# Reading the interface between a minibinder and an aspartic protease

The target was a clan AA aspartic protease from the TACK group.

Target sequence: MVLKLRVKIERIDRSLFVETVGLANSGFIGVEPEILIPARLAQELKLHEVREPEAHTKITGDGREVTLMKYRNSVNVYVLTEDRVEGPILCSALVSPRARYILLNDKLLGKLKVVLLDFSSGTWCFRDELGRRERRSL

Starting minibinder sequence: GQEELERFDKIFADFVKKFESFVKSEAFAKINLPTLDGGGDDDEKDGYTAENKLAIAEWYFEQFKAMFKNARADLLARIAAQ

In silico complex, binder last:
Amino acid sequence: MVLKLRVKIERIDRSLFVETVGLANSGFIGVEPEILIPARLAQELKLHEVREPEAHTKITGDGREVTLMKYRNSVNVYVLTEDRVEGPILCSALVSPRARYILLNDKLLGKLKVVLLDFSSGTWCFRDELGRRERRSL
Amino acid sequence: GQEELERFDKIFADFVKKFESFVKSEAFAKINLPTLDGGGDDDEKDGYTAENKLAIAEWYFEQFKAMFKNARADLLARIAAQ
């Protein structure tokens, strides 16, 4: 089961944003916070107006190589819940020409304080809630 | 203090057991895992092979174990501050 979170993705100049669903990474790692987004979302946020895109090669969790367009440090990302908002976390946006989903990488999830408690059910909590509260995947 | 740490360690042990059961389950066999290139969403996209899917899940498990270790460090810091 892939953990689904409500997220806000806000362009770094704070003039445009979307609220949508992001997926916890299934092999998406990096040295910095990164968010994979569909090309349509990158166009909606007009990321080209705030950053020059660059080609970037990633290795997937199964060892496959993929080349994506990257808008370095172009967005702020928040996790939104009923009672709590975590963020902003400054992120680079990686743009997939084919994906319709949004992926959050390991560094982004760490900074958002997300801890997965049960992979089968999608039960999770914020790090400071461990042992005291459980939340469900969307 | 020490009671809180024991609860944390039990939760972690339960997480490990649940994950090990999950990767052997029929539910895991049926899921598609999303990829950076657009594969493996909820529609019948080309997914990973069974071997690749397991390898990705095991890698993911290691990343979440690291996050859990960080949560444990945070708990210890809170206990020390009391």
């Amino acid at each position: 089961m892939v953990l689904k979170l409500r997220v806000k993705i806000e362009r770094i100049d704070r003039s445009l944003f979307v609220e949508t669903v992001g997926l916890a990474n299934s092999g998406f790692i990096g040295v910095e916070p990164e968010i994979l987004i569909p090309a349509r979302l990158a166009q909606e946020l007009k990321l080209h107006e705030v950053r020059e895109p660059e080609a970037h090669t990633k290795i997937t969790g199964d060892g496959r190589e993929v080349t994506l367009m990257k808008y370095r440090n172009s967005v702020n990302v928040y996790v939104l819940t009923e009672d709590r908002v975590e963020g902003p976390i400054l992120c680079s946006a990686l743009v997939s020409p084919r994906a319709r989903y949004i992926l959050l990488n390991d560094k982004l999830l760490g900074k958002l304080k997300v801890v997965l408690l049960d992979f089968s059910s999608g039960t999770w909590c914020f790090r400071d809630e461990l042992g005291r509260r459980e939340r469900r995947s969307l | 203090g020490q009671e809180e740490l024991e609860r944390f360690d039990k939760i972690f042990a339960d997480f490990v057991k649940k994950f090990e059961s999950f990767v052997k389950s029929e539910a895991f066999a049926k899921i598609n895992l999303p990829t950076l290139d657009g594969g493996g969403d909820d529609d019948e996209k080309d997914g990973y092979t069974a071997e690749n899917k397991l390898a990705i899940a095991e890698w993911y498990f290691e990343q979440f174990k690291a996050m859990f270790k960080n949560a444990r460090a945070d708990l210890l810091a809170r206990i020390a501050a009391q």

Every structure and binding outcome described here came from computation, and none was measured in an experiment.

## Helix 3 and the long loop

Round 1 put tryptophan in place of Asn52 and serine in place of Tyr60, both in the binder's helix 3, and was predicted to impair binding severely. Asn52 had rested against target Asp62, while Tyr60 had lain against target Asn25 and Ser26 and hydrogen-bonded to the Asn25 backbone. The variant could not be placed reliably on the target. Serine may have been too short or tryptophan too bulky. The starting design remained the reference, the best design so far and the basis for the next edits.

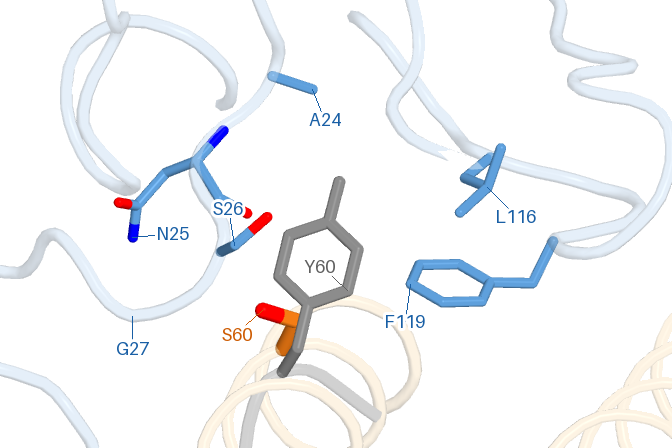
Serine (orange) in place of Tyr60 (gray), overlaid on the earlier pose, with target residues including Asn25, Ser26 and Phe119 in blue. The close-ups each come from a single predicted structure, whose polar contacts are dashed; the text counts only contacts that most of the models share.

Round 2 tried phenylalanine in place of Ala57 and asparagine in place of Phe64 on the same helix. The pair was predicted to improve binding and entered the reference. Alanine had made no steady contact, whereas the new ring reached target Phe119. Asn64 stayed against target Val115 and Leu116 and added a hydrogen bond to the Leu116 backbone, which a phenylalanine side chain cannot supply. Nearby, binder Ile56 met target Gly27, and binder Trp59 and Tyr60 engaged target Asp106. Either edit, or both, could have driven the gain.

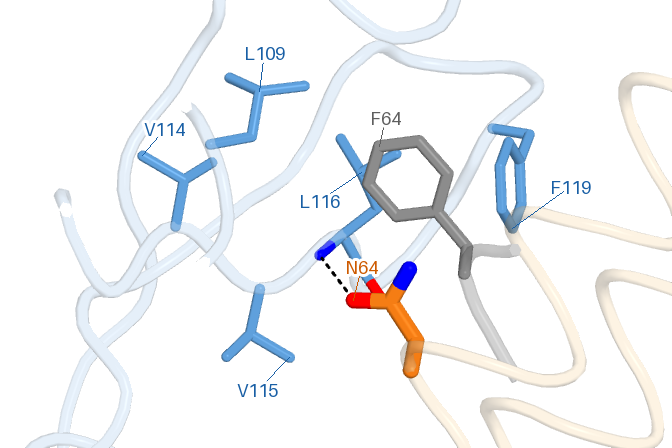
Asparagine in place of Phe64, beside target Val114, Val115 and Leu116.

In round 3, arginine in place of Phe8 in helix 1 and phenylalanine in place of Leu36 in the binder's long loop were predicted to impair binding greatly. Phe8 had touched target Leu130. The binder's leucine had nestled among target Phe28, Leu36 and Lys58, with its backbone bonded to target Ser96. No dependable arrangement emerged, so a charge at a greasy contact and a ring crowding the leucine's site remained only possible explanations.

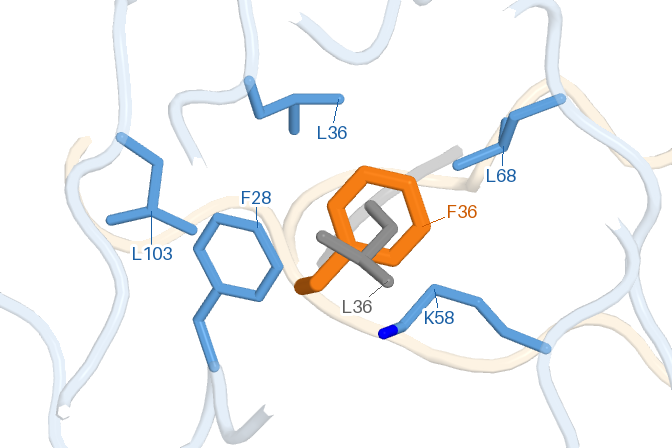
Phenylalanine in place of binder Leu36, among target Phe28, Leu36, Lys58 and Leu68.

Round 4 combined histidine in place of Leu33 in the loop with leucine in place of Asn64, and was predicted to impair binding sharply. Leu33 had only grazed target Val2, Asn25 and Ser26. Leucine at 64 could not reproduce asparagine's side-chain hydrogen bond to target Leu116, but the starting phenylalanine had lacked it too. With the variant's placement uncertain, neither edit could be singled out.

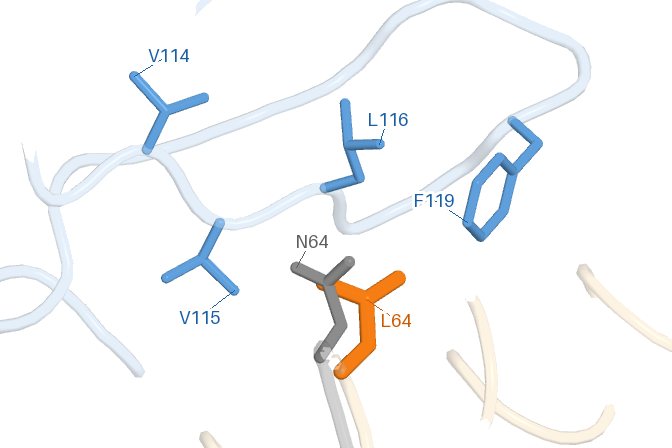
Leucine in place of Asn64, overlaid on the earlier pose near target Val115 and Leu116.

Serine in place of Trp59 in helix 3 left predicted binding about the same in round 5, and was not kept. Tryptophan had leaned on target Ile29 and hydrogen-bonded to target Asp106, while serine found no steady partner. The binder's loop also lost backbone bonds to target Tyr101 but gained contacts with target Leu68, Pro97 and Arg98, which may have offset the losses.

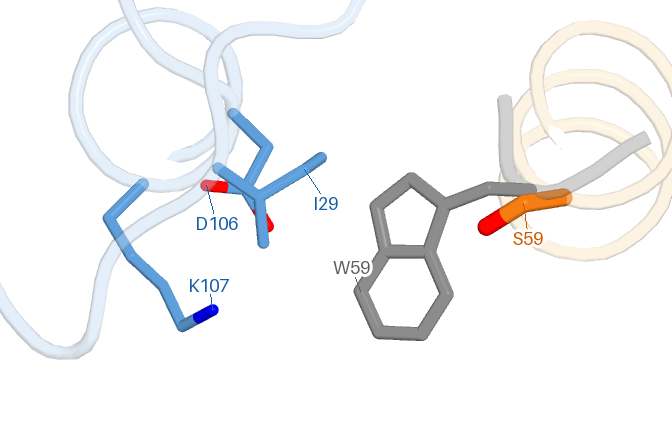
Serine in place of Trp59, near target Ile29, Asp106 and Lys107.

## Around target Phe119 and Leu130

Round 6 placed two edits in helix 3, aspartate in place of Phe57 and alanine in place of Phe68. Together they were predicted to impair binding heavily. Phe57 had met target Phe119, and Phe68 had covered target Leu117 and Leu130. The variant had no trustworthy bound structure. Both edits removed a ring from a hydrophobic surface, and aspartate would also be costly to shield from water, so either could have contributed.

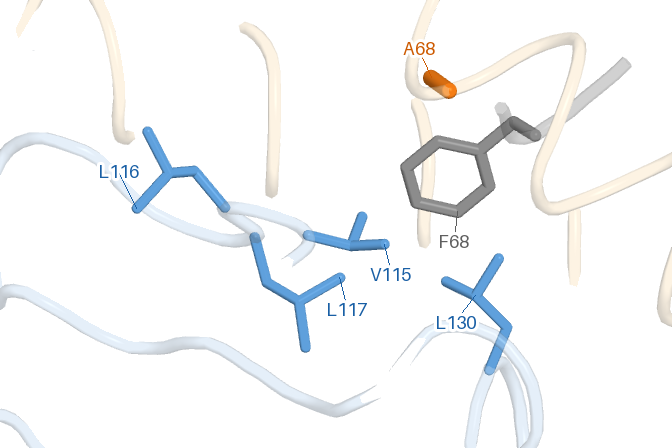
Alanine in place of Phe68, overlaid on the earlier pose beside target Leu117 and Leu130.

Histidine in place of Tyr60, the only edit in round 7, was predicted to improve binding and was carried forward. The smaller ring kept contact with target Asn25 and Phe119, left target Asp106, and hydrogen-bonded to the target backbone at Ser26 instead of Phe28. Binder Leu36 gained target Val66, and binder Trp59 traded its hydrogen bond to Asp106 for simple contact. Histidine may have fitted these particular neighbours more comfortably.

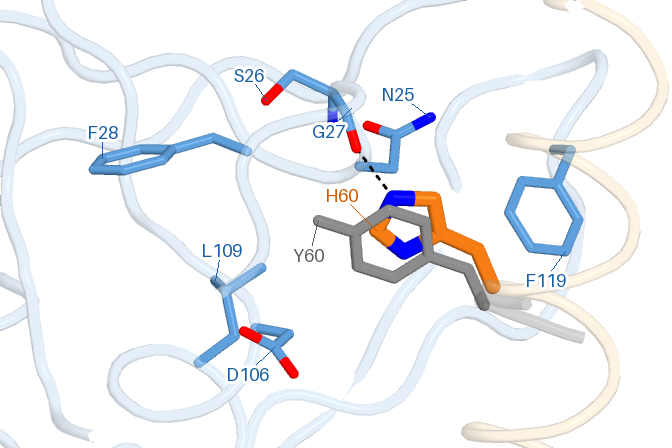
Histidine in place of Tyr60, with target Asn25, Ser26, Phe28 and Phe119.

Round 8 put alanine in place of Phe61, the next residue along helix 3. Predicted binding hardly moved, and the reference stood. Both side chains merely brushed target Phe119, suggesting that this ring added little to the interface despite its size.

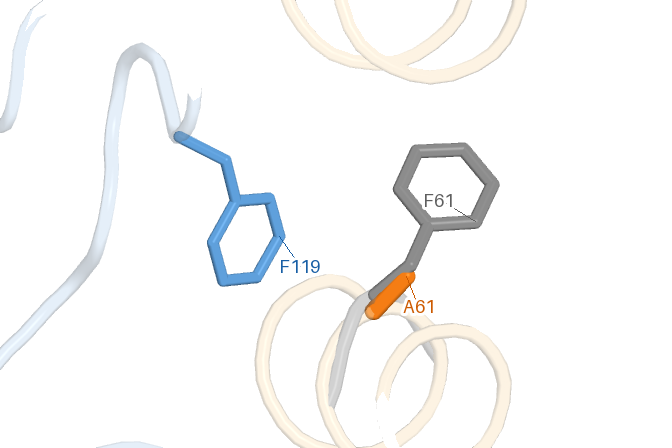
Alanine in place of Phe61, near target Phe119.

With tryptophan in place of Phe8 and leucine in place of the loop's Thr35, round 9 was predicted to impair binding. The larger ring at 8 lost steady contact with target Leu130. Leu35 preserved the hydrogen bond to target Tyr101, understandably for a bond made through the backbone, but binder Gly39 lost its own bond to that tyrosine. The cost could have arisen at either site.

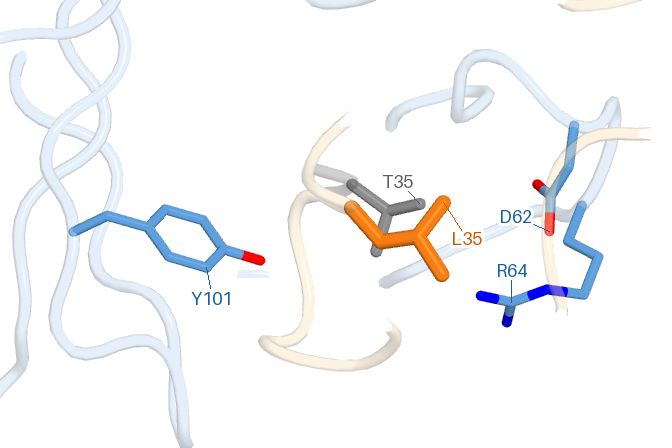
Leucine in place of Thr35, with target Asp62, Arg64 and Tyr101.

Round 10 tested isoleucine in place of Phe19 in helix 1, which was predicted to impair binding markedly. Isoleucine still touched target Phe119, as the ring had. However, binder Phe15 lost contact with that residue, and binder Asn64 no longer rested against target Leu116. A shorter, branched side chain may have unsettled the way the two helices presented their other residues.

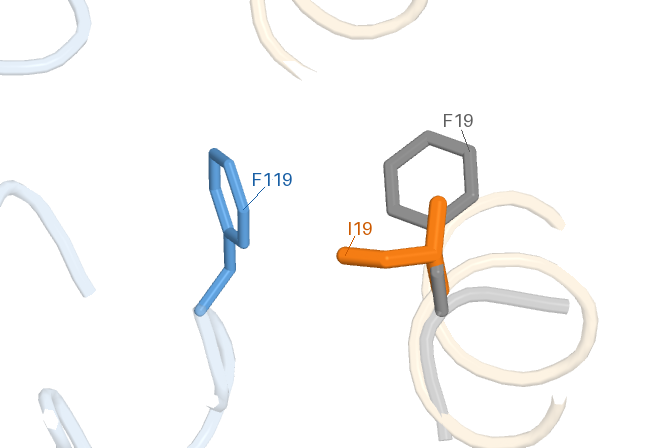
Isoleucine in place of Phe19, beside target Phe119.

In round 11, arginine in place of His60 made little difference to predicted binding, so histidine stayed. Arginine kept the contacts with target Asn25 and Phe119 but dropped the hydrogen bond to the target's Ser26 backbone. That bond appeared dispensable when a substantial side chain still occupied the site.

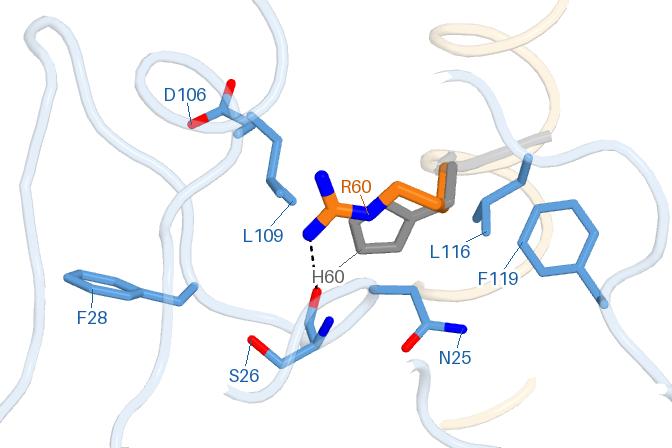
Arginine in place of His60, near target Asn25, Ser26, Asp106 and Phe119.

Arginine in place of Phe68 followed in round 12 and was predicted to impair binding. The ring had spanned target Leu117 and Leu130, whereas arginine retained only Leu130. Its hydrocarbon stem can lie along a leucine, but its charged tip was probably a poor match for this nonpolar patch.

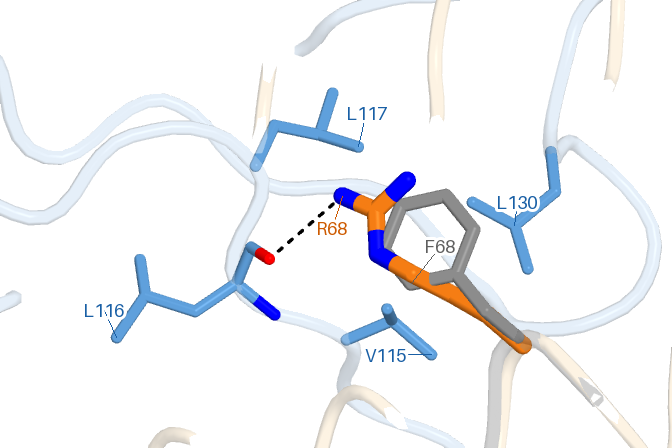
Arginine in place of Phe68, with target Val115, Leu117 and Leu130.

## The loop beside target Val2 and Tyr101

Round 13 introduced isoleucine in place of both Pro34 and Thr35, and was predicted to impair binding severely. Proline had sat against target Tyr101 and Leu103, and Thr35 had made a backbone hydrogen bond to Tyr101. The variant's position on the target was unresolved. Proline restricts backbone motion, so its removal may have loosened the loop, although neither edit was tested alone.

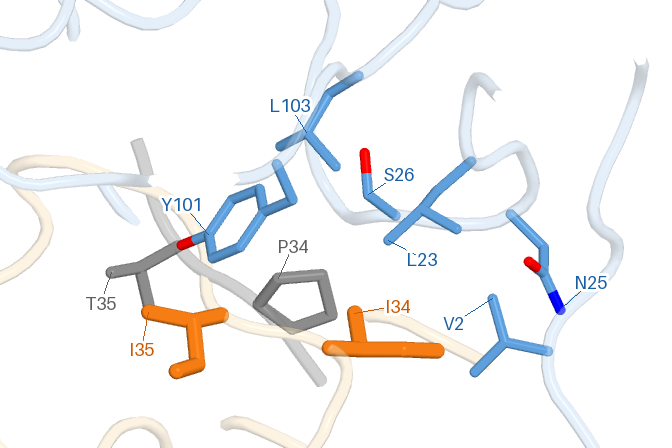
Isoleucines in place of Pro34 and Thr35, near target Val2, Tyr101 and Leu103.

Glutamate in place of Leu33, in round 14, was also predicted to impair binding greatly. Leucine had made only glancing contact with target Val2 and Asn25, yet no reliable complex was modelled without it. Those contacts did not explain so large an effect. Leu33 may have supported the loop's shape, which would also fit round 4, where polar histidine replaced it.

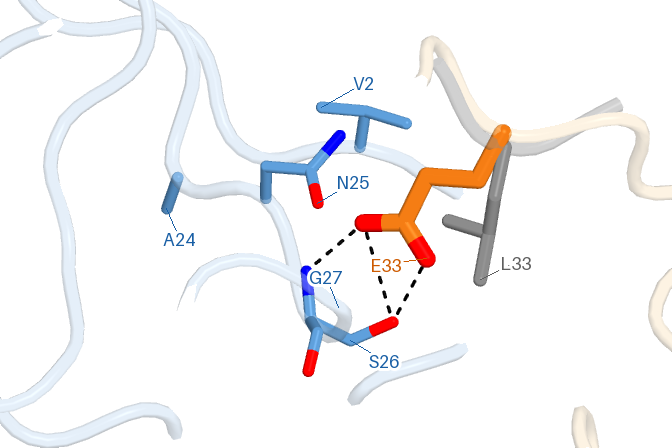
Glutamate in place of Leu33, near target Val2, Asn25 and Ser26.

## The helical faces and the interface rim

Round 15 paired tyrosine in place of Ile56 with tryptophan in place of Phe57 in helix 3. The combination was predicted to impair binding strongly. Each position kept its target partner, Gly27 and Phe119 respectively, but binder Phe22 lost target Ser120 and binder Asn64 lost its packing against target Leu116. The extra bulk may have propped neighbouring surfaces apart.

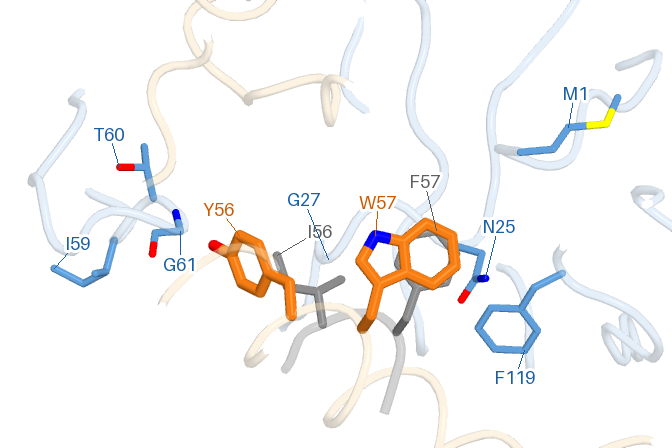
Tyrosine in place of Ile56 and tryptophan in place of Phe57, with target Gly27, Gly61 and Phe119.

For round 16, tyrosine in place of Phe8 came with histidine in place of Lys45 in the loop. Predicted binding was essentially unchanged, and neither was retained. Tyrosine, close to phenylalanine in shape, preserved the contact with target Leu130. Lys45 had lacked a steady partner, and histidine only skimmed target Arg98.

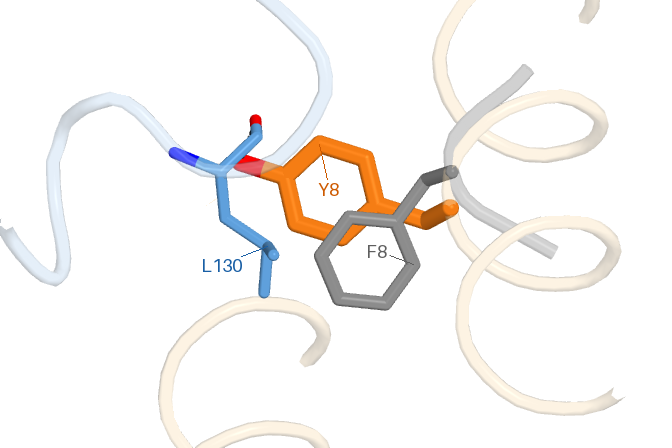
Tyrosine in place of Phe8, beside target Leu130.

Round 17 put histidine in place of Trp59. This was predicted to improve binding, and the variant became the reference. Histidine kept tryptophan's contacts with target Ile29 and Asp106 and added a hydrogen bond to the aspartate. One helical turn away, binder Gln63 also met Asp106 and bonded to its backbone. These polar gains apparently outweighed lost contacts with target Phe119, Val66 and Tyr101 elsewhere. Unlike serine, the compact ring was still long enough to reach its partners.

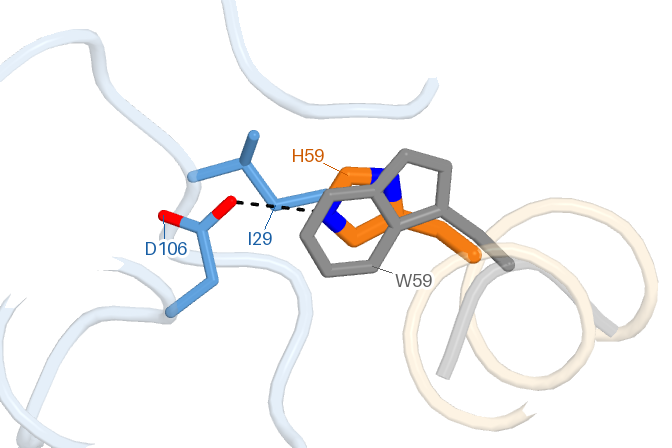
Histidine in place of Trp59, with target Ile29 and Asp106.

In round 18, threonine in place of Ile11 in helix 1 and tyrosine in place of His60 were predicted to improve binding, and both joined the reference. Threonine touched target Gly131 as isoleucine had. Tyrosine kept histidine's interactions, added packing against target Ser26 and Asp106, and bonded to the target's Phe28 backbone. This reversed round 7, but in a new setting: tyrosine may have fitted better beside His59 than beside tryptophan. A contribution from Thr11 could not be excluded.

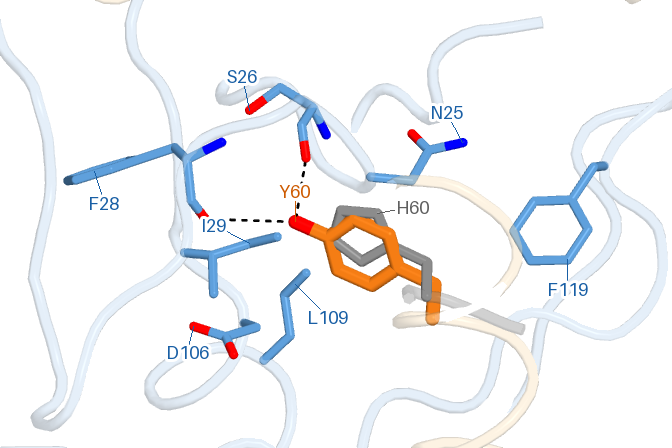
Tyrosine in place of His60, among target Asn25, Ser26, Phe28, Asp106 and Phe119.

Glutamine in place of Asp37 in the loop left predicted binding about level in round 19, and was not adopted. The salt bridge to target Arg64 disappeared, while the contact with target Val66 and the backbone bond to target Arg98 survived. Binder Leu36 also reached Val66, so the charge pair was perhaps either of little value or compensated for.

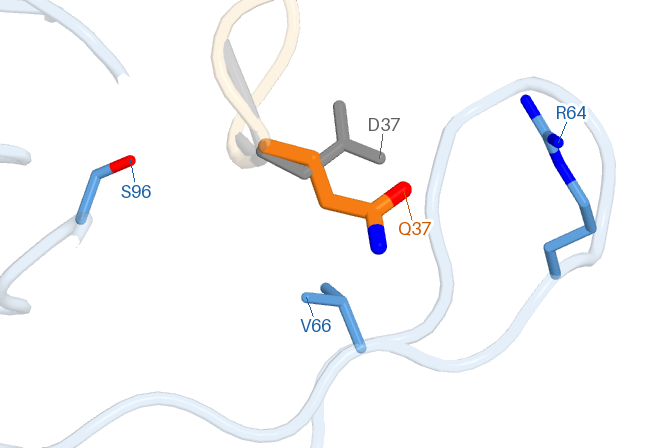
Glutamine in place of Asp37, near target Arg64, Val66 and Ser96.

## The whole interface

The best design was the reference from round 18, predicted to bind far better than the start. It carried threonine in place of Ile11, phenylalanine in place of Ala57, histidine in place of Trp59 and asparagine in place of Phe64, with the original tyrosine back at 60.

Final sequence: GQEELERFDKTFADFVKKFESFVKSEAFAKINLPTLDGGGDDDEKDGYTAENKLAIFEHYFEQNKAMFKNARADLLARIAAQ

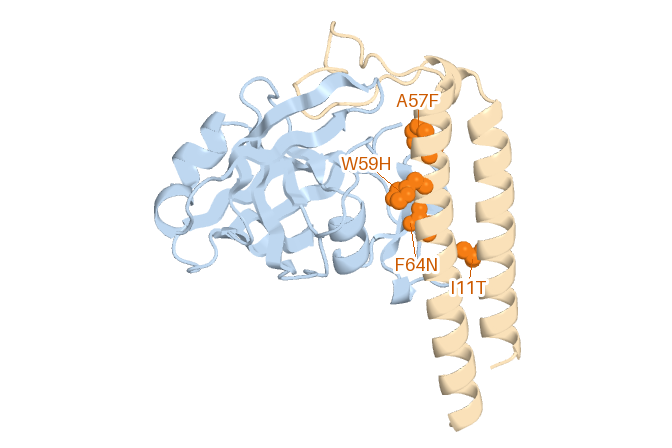
The final complex, with the target in pale blue, the binder in pale orange and side chains that differ from the start as orange spheres.

The predictions favored phenylalanine-sized rings on the target's hydrophobic patches: binder Phe19 and Phe57 against target Phe119, binder Phe68 across target Leu117 and Leu130, and phenylalanine or tyrosine at binder position 8. Single edits supported this at 19 and 68, while the evidence at 8 and 57 came from pairs.

Where the target offered polar groups, the favored designs supplied hydrogen bonds, with binder His59 and Gln63 at target Asp106 and binder Asn64 at the target's Leu116 backbone. Position 60 suited a sizeable side chain with polar character, and the best choice seemed to depend on its neighbours. In the binder's loop, the predictions favored keeping Leu33, Pro34, Thr35 and Leu36, although only Leu33 was edited alone.

The predictions argued against a charge at binder position 33 or 68, isoleucine at 19, and enlarging 56 and 57 together. They left more freedom at 37, 45 and 61, where the replacements tried had little effect on expected binding.